Designing a minibinder against a glucan endo-1,3-beta-D-glucosidase

A methionine on one of the target's strands is the landmark of this site, offering a binder both a greasy side chain to lean on and a backbone to pair with. The target is a glucan endo-1,3-beta-D-glucosidase from asterids, possibly a single domain of it, and the binder has 80 residues. Every structure and binding effect described here is predicted, not measured.

Target sequence: MRIYAPNQATLRALGGTNIELILDVPNDSLQSLTNPDAASYWVQNNIINHPDVKFRYIAVGNEVDPNNDNRRYVSYVLPAMKNVQKAIRDAGLANHIKVSTATYTGLLSVSYPPRDGAFGSNVQGFIAPIIKFLVENNSPMLANIYPYFAYAGTPIPEYRSFVCIVYSTRNGCE

Starting binder: DGSISFKEYKKFLKELLDSDDDDDVFNMMLYLSAVFRFEEAFQRYIANGDDDDKDDLKEALKLLKKAMKKYPNFEIINIH

Computed backbone of the complex, before any changes:
């Protein structure tokens, strides 16, 4: 399950369930979380104060893109990720809760031939340090990948295999 | 021009897998782009392709699985 911003009533309702949760830091909160004390407060209120919620991932920023209108958030993503990671580690929760950011296909450059598959230089400068952070912290890259509705109307076994590659914990993979 | 065929996708993946720099962040970015480009190729296959493109789809999946094994320390998870 994913929620795109902290909501105390929703977090209380999820307490004591076996539902794994992805919780976002929304883009408009990123700048404030570049302050380490604000990140500690955010983790206290939204994670530590909800000990019965099964948090799995914290998505720090959603679809932030150097080539889009939300490029104003680009410089905040990694500092906010580091501060949230530190607050989770200091609380002894870093083994269970991983910090990442939500990426999307819009990061692909249309100026590159498909055979190169490369990101533009602005996107490389944004994503490369984030990949380094994720590898160093044993954390996955999170991706908004919109699978075509093959499961709903026309089962395609080959597409199911793709879904399993990118949904490593999915029940439908076997 | 945002969508590619699975034939084009296979060529891209073969170039990625032939790279010598398997721990390089640049190649991890290319791997991430490969995951995104599969969705583009699949949308093209659904819209325009049929049984003639199915072998290309199957081979593309084999190559993507090899790429995942090449980058075991960089997991990509779909959260949509």
């Amino acid at each position: 399950m994913r929620i795109y911003a902290p909501n105390q009533a929703t977090l209380r309702a999820l307490g004591g369930t076996n539902i794994e949760l992805i919780l976002d830091v929304p883009n408009d909160s990123l700048q404030s979380l570049t302050n380490p004390d604000a990140a500690s407060y955010w983790v206290q209120n939204n994670i530590i104060n909800h000990p019965d919620v099964k948090f799995r991932y914290i998505a720090v920023g959603n679809e932030v893109d150097p080539n889009n209108d939300n490029r104003r958030y680009v410089s905040y993503v990694l500092p906010a990720m580091k501060n949230v990671q530190k607050a989770i580690r200091d609380a002894g929760l870093a083994n269970h809760i991983k910090v990442s950011t939500a990426t999307y296909t819009g990061l692909l450059s249309v100026s590159y031939p498909p055979r190169d598959g490369a990101f533009g230089s602005n996107v490389q400068g944004f994503i490369a340090p984030i990949i380094k952070f994720l590898v160093e912290n044993n954390s996955p890259m999170l991706a908004n990948i919109y699978p075509y509705f093959a499961y709903a109307g026309t089962p395609i076994p080959e597409y199911r295999s793709f879904v399993c590659i990118v949904y490593s914990t999915r029940n439908g993979c076997e | 021009d945002g969508s590619i065929s699975f034939k084009e996708y296979k060529k891209f993946l073969k170039e990625l897998l032939d790279s010598d720099d398997d721990d390089d962040v640049f190649n991890m970015m290319l791997y991430l782009s490969a995951v995104f480009r599969f969705e583009e190729a699949f949308q093209r296959y659904i819209a325009n392709g049929d049984d003639d493109d199915k072998d290309d789809l199957k081979e593309a999946l084999k190559l993507l699985k090899k790429a995942m094994k090449k980058y075991p320390n960089f997991e990509i998870i779909n959260i949509h």

That methionine is the target's M141. The binder's second helix lies across a largely hydrophobic surface around it, the third helix meets the target's F162, and a short terminal strand pairs with the target's M141 and A143. Each mutant is made from the best design so far, the parent, and compared with it.

1. Does M29L+F36L+N73Q show enhanced predicted affinity over the starting design? No, greatly diminished. In the second helix, L29 keeps the methionine's partners, but L36 holds only the target's T105 and L108, losing T103, Y104, A143 and I145. The loop residue Q73 gives up a marginal contact. The missing ring is the likeliest cause, though the mutations are not separated.

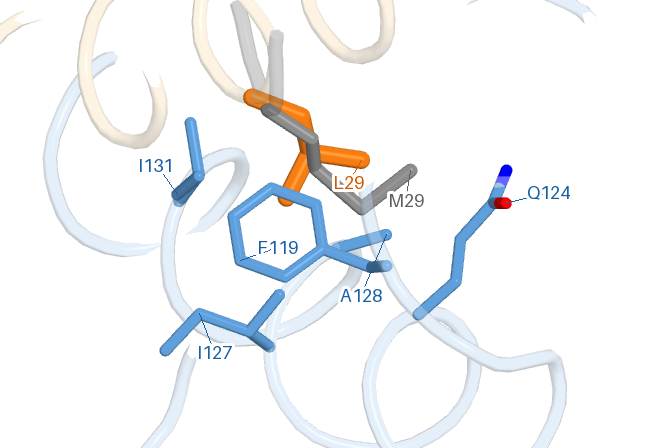
Binder mutation M29L near target F119, Q124, I127, A128 and I131, with the old side chain gray, the new one orange and target residues blue. Dashes in these pictures mark polar contacts in a single prediction; the text follows the consensus of the predictions, so the two can differ.

2. Is F42Y+E75K predicted to be harmful or helpful to the complex? Helpful. Y42, in the second helix, still rests against the target's Y159. K75, on the strand, stops touching the target's P140 but keeps its backbone bond to M141. Nearby, the binder's E39 gains a hydrogen bond to the target's Y167. Neither mutation can claim the credit alone, and both carry forward in the new parent.

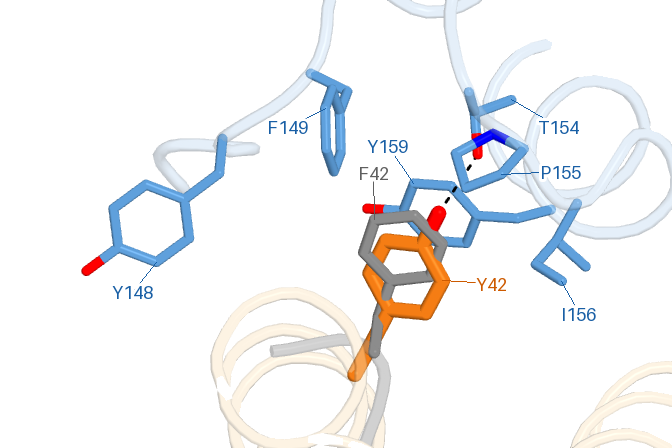
Binder mutation F42Y among target Y148, F149, I156 and Y159.

3. Is L61M+F74M a weaker or stronger partner in the model? Much weaker, it appears. M61, in the third helix, keeps the target's Y159 and F162 but loses E158. The larger change is in the loop before the strand, where F74 covers the target's I131, V135 and M141, while M74 only grazes M141. A flexible chain probably covers this patch less well than a broad ring.

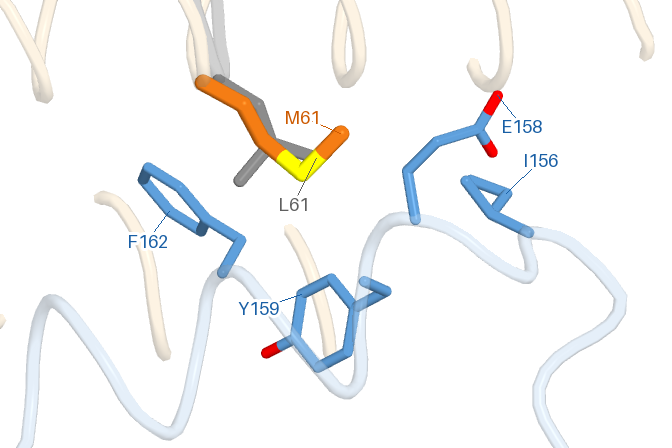
Binder mutation L61M beside target I156, E158, Y159 and F162.

4. How should E15K+Y42F+I77V rank against the parent in predicted binding? Level with it, so the parent stays. Position 15, in the first helix, hardly meets the target with either charge. F42 touches the target's Y148, I156 and Y159, suggesting that the tyrosine hydroxyl is dispensable. V77, branched like isoleucine and well suited to a strand, preserves the backbone pairing and the contacts with the target's Y57 and P140.

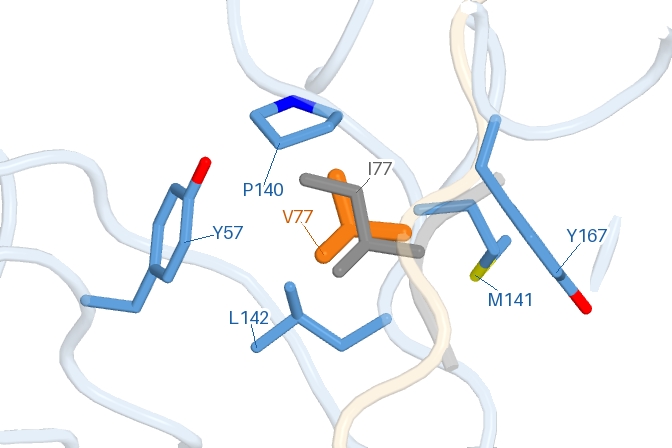
Binder mutation I77V near target Y57, P140, M141 and L142.

5. Does F36I+Y42G improve on the parent's predicted affinity? No, it diminishes it. I36 reaches the target's T105, L108 and I145 but misses Y104, F119 and A143. G42 has no side chain to offer the target's Y159, and glycine also tends to loosen a helix. Removing either ring could account for the loss.

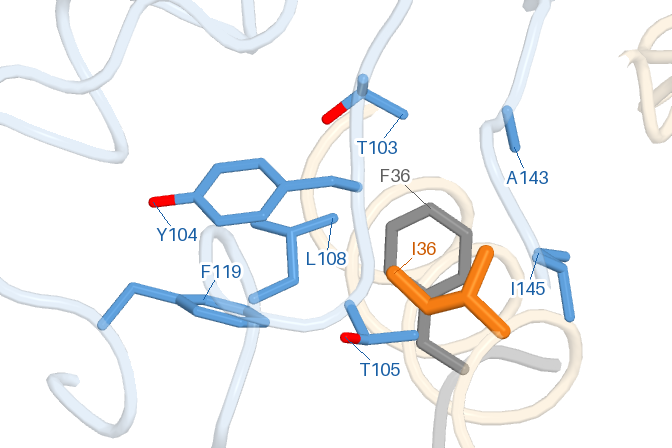
Binder mutation F36I near target Y104, T105, L108, F119, A143 and I145.

6. Does E39W+K75Y+N78D harm or help the modelled complex? It harms it badly. In the second helix, W39 forfeits the glutamate's hydrogen bonds to the target's Y159 and Y167. On the strand, Y75 adds contact with the target's S139 and P140, and D78 keeps the asparagine's bond to the I145 backbone. A bulky ring at 39 or a partly buried charge at 78 may be the burden.

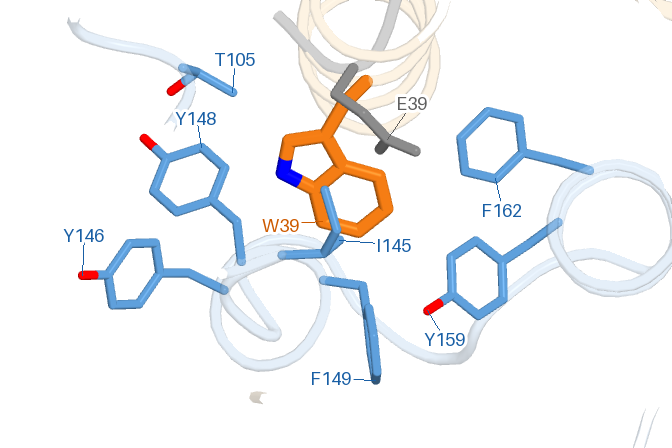
Binder mutation E39W among target I145, Y146, Y159 and F162.

7. Is R37Q+E39R+F74I expected to be a weaker or stronger partner? Weaker, it appears. Q37, in the second helix, keeps only the target's L108, losing the arginine's hydrogen bond to the V110 backbone. R39 leaves the target's I145, Y159 and Y167 for F149, and I74 scarcely reaches M141. Each mutation gives something up, so the blame cannot be assigned.

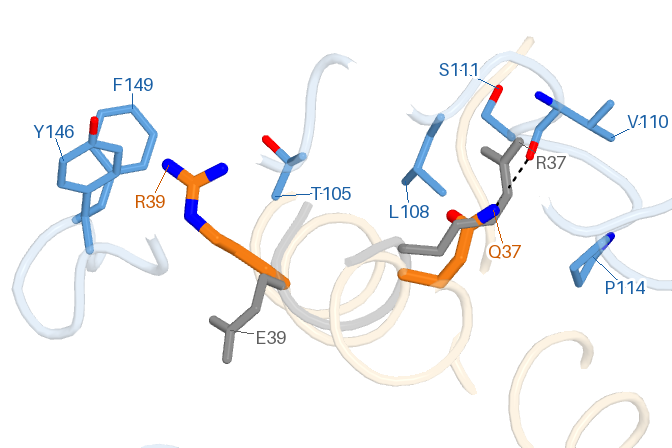
Binder mutations R37Q and E39R near target L108, V110, S111 and F149.

8. Where does E8V+N73Y rank in predicted binding? Alongside the parent, which is retained. V8, in the first helix, still touches the target's Y112 but cannot hydrogen-bond to it as glutamate does. Y73 settles against the target's V135. These peripheral changes may be unimportant, or may cancel.

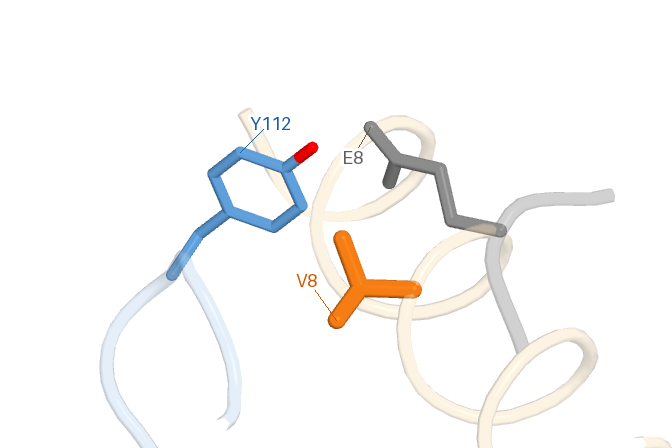
Binder mutation E8V beside target Y112, with the old binder laid onto the new pose.

9. Is predicted affinity enhanced by S33I+E39Q+I76V? No, it is sharply diminished. I33, in the second helix, adds contact with the target's L108. Q39 trades hydrogen bonds to the target's Y159 and Y167 for one to the Y146 backbone, and the strand's position 76 remains only loosely engaged. The contacts do not clearly explain so large a drop.

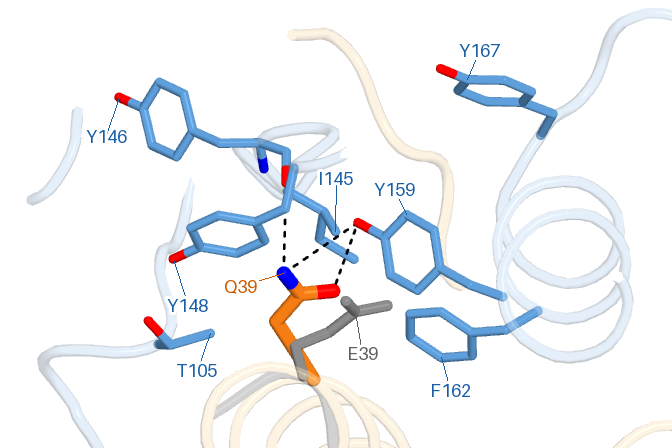
Binder mutation E39Q among target I145, Y146, Y159, F162 and Y167.

10. Is K54A+K65L+I76M harmful or helpful in the model? Very harmful. In the third helix, A54 loses a faint contact, while L65 exchanges a hydrogen bond to the target's S161 for hydrophobic contact with I165. M76 leans on the target's Y167, and the binder's F74 slips off the target's V135. Isoleucine 76 may help position this corner, since both mutants replacing it fare badly, but that is only an inference.

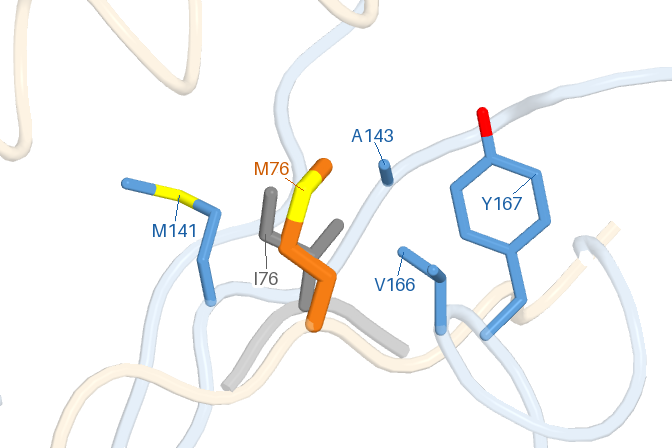
Binder mutation I76M near target M141, A143, V166 and Y167.

11. Does F12E+F38L make a weaker or stronger predicted partner? Apparently neither, and the parent stands. E12, in the first helix, largely abandons the ring's contacts with the target's P114 and R115. L38, in the second helix, keeps the target's Y159 and adds F162. Neither ring seems essential, and leucine may be hydrophobic enough at 38.

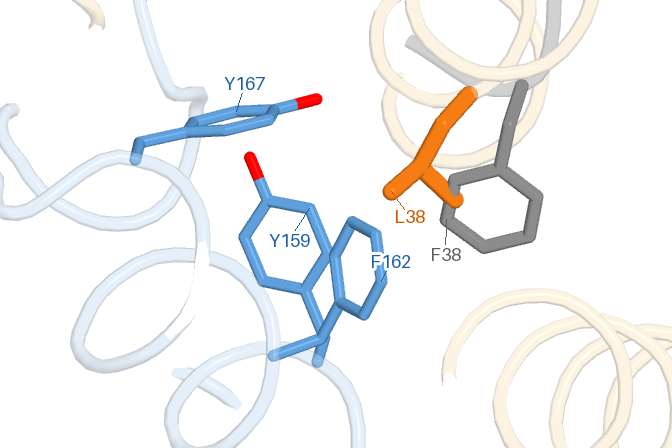
Binder mutation F38L beside target Y159, F162 and Y167.

12. How should L32Q+R37K+L57M rank against the parent in computed binding? Far below it. Q32 hydrogen-bonds to the target's T103 but loses F119, placing a polar amide in the second helix's greasy face. K37, although still positive, holds none of the arginine's contacts. M57, in the third helix, adds the target's E158. The pose shifts, plausibly because of the changes at 32 and 37.

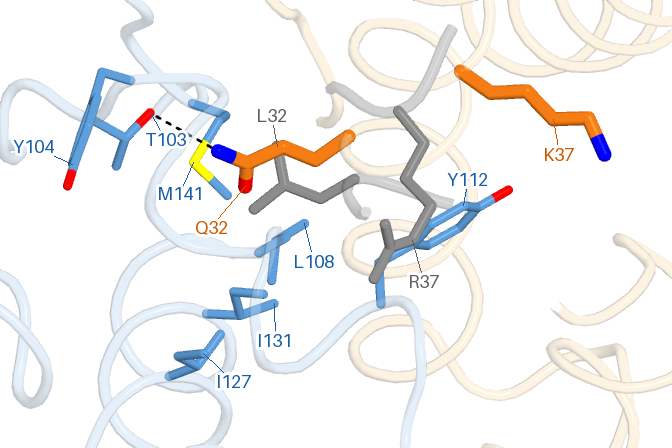
Binder mutations L32Q and R37K near target T103, Y104, L108 and M141.

13. Does Y42M+Q43L show enhanced predicted affinity? No, comparable, so neither mutation is kept. M42 maintains contact with the target's Y159, suggesting that a sizeable hydrophobic chain can replace the ring here. Its helical neighbour L43 loses a hydrogen bond to the target's Y146 backbone with no evident net cost.

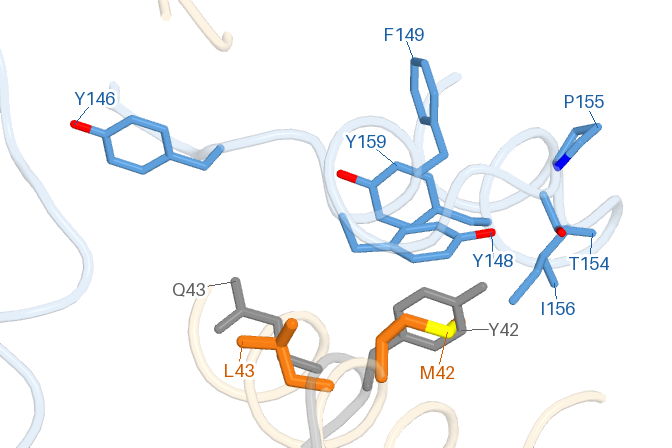
Binder mutations Y42M and Q43L near target Y146, Y148 and Y159.

14. Is Y9M+F12R+E39A predicted to harm or help the complex? To help it, and this mutant becomes the parent. In the first helix, position 9 stays clear of the target, and R12 only brushes its P114 loop. A39 gives up hydrogen bonds to the target's Y159 and Y167, so those are evidently dispensable. Meanwhile, the binder's I4 gains a backbone bond to the target's S109 and contact with V110. A small residue at 39 may avoid crowding or the cost of burying a polar group, which would fit the results with tryptophan, arginine and glutamine, though no mutant isolates it.

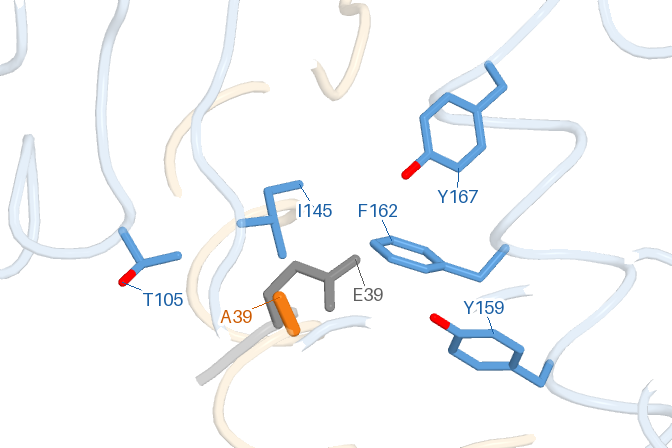
Binder mutation E39A near target I145, Y159, F162 and Y167.

15. Is M29A+I77P+N78L a weaker or stronger partner in the prediction? Far weaker, it appears. A29 keeps only the target's F119, uncovering the helical patch of Q124, I127, A128 and I131. Proline has no backbone NH to donate, and P77 loses its pairing with the target's M141. L78 drops hydrogen bonds to the target's I145 and Y167. Helix and strand both suffer.

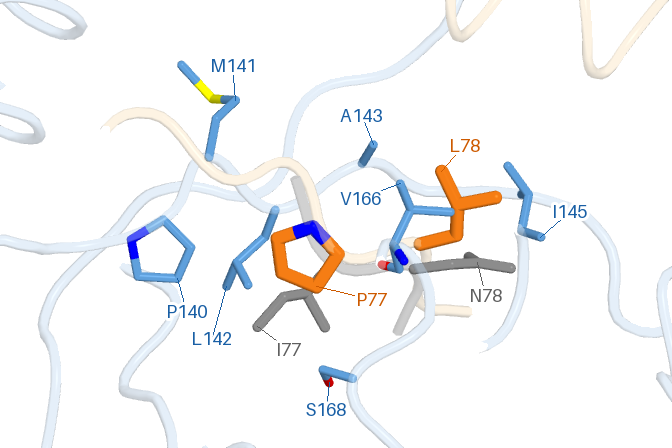
Binder mutations I77P and N78L near target P140, M141, A143 and I145.

16. Where does F36L+I77E rank in expected binding? Far beneath the parent. L36 gains the target's L108 and F119 but loses T103, L107, A143 and I145. E77 preserves the strand pairing, yet sets a charge against the target's Y57, P140 and L142, a probably unwelcoming environment. The pose shifts, and the binder's I4 loses its hold on the target's S109 and V110.

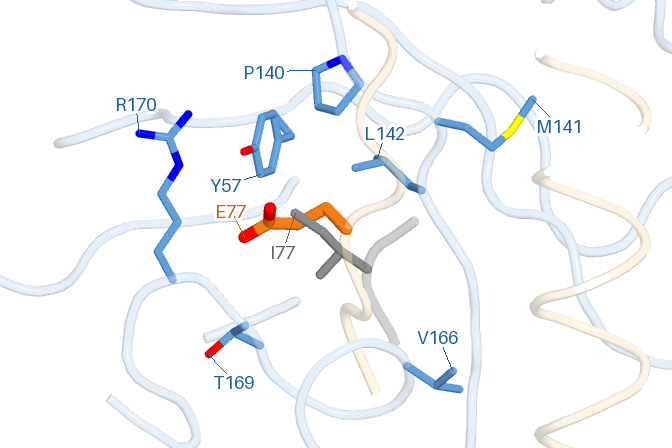
Binder mutation I77E beside target Y57, P140, M141 and L142.

17. Does F36L+N78V raise the computed affinity? No, it lowers it. L36 again fails to reach the target's A143 and I145. V78 gains a backbone bond to the target's V166 but loses the asparagine's hydrogen bonds to I145 and Y167. The drop is smaller than with F36L+I77E, suggesting that glutamate at 77 is costlier than valine at 78.

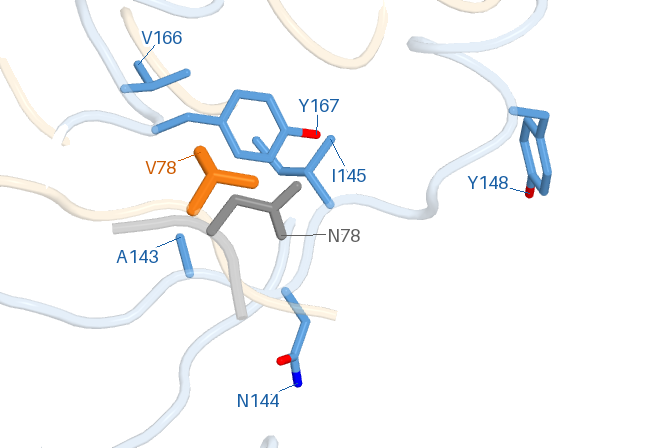
Binder mutation N78V near target A143, I145, V166 and Y167.

18. Is L30F+L32R+Y42F harmful or helpful to the modelled complex? Harmful. F30, in the second helix, makes firmer contact with the target's F119, and F42 keeps Y159. R32 hydrogen-bonds to the target's Y104 backbone but brings a charge up against L107 and M141. Since Y42F belongs to an earlier neutral mutant, while L32Q belongs to a poor one, the arginine is the leading suspect.

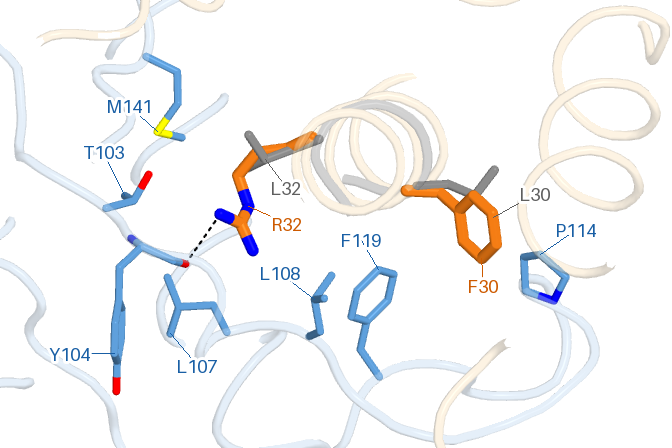
Binder mutations L32R and L30F near target Y104, L107, F119 and M141.

The best design overall is mutant 14, which combines Y9M+F12R+E39A with F42Y+E75K. Its predicted binding is far better than the starting design's, and its interface is modelled with confidence.

Final binder: DGSISFKEMKKRLKELLDSDDDDDVFNMMLYLSAVFRFAEAYQRYIANGDDDDKDDLKEALKLLKKAMKKYPNFKIINIH

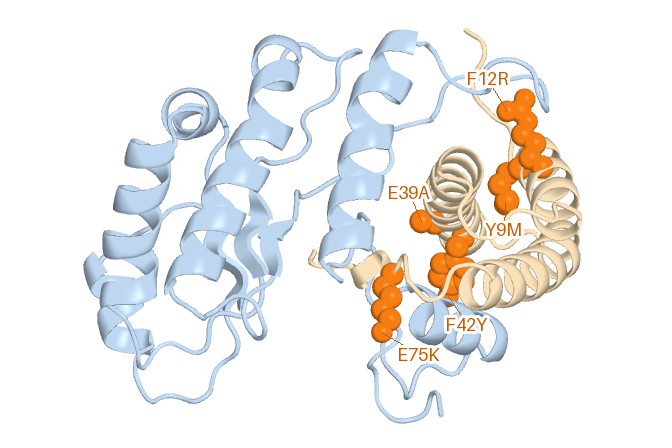
The final complex, with the target pale blue, the binder pale orange and side chains that differ from the start shown as orange spheres.

What, then, does this target want? Because the mutations come in groups, the answer rests on recurring patterns. The predictions favor a hydrophobic core on the binder: F36 reaching the target's Y104, A143 and I145, L32 and F74 against its M141, and a long nonpolar residue such as M29 over its I127 and I131. They favor a strand that pairs with the target's M141 and A143, carrying isoleucine or valine at 77, with I76 and the hydrogen-bonding N78 retained. They also favor R37 reaching the backbone of the target's loop around L108, a small residue at 39 and a sizeable hydrophobic one at 42. Binder positions 8, 12, 15 and 43 look more forgiving. What the predictions disfavor is losing the rings at 36 or 74, polar groups at 32, bulk at 39, and proline or negative charge at 77.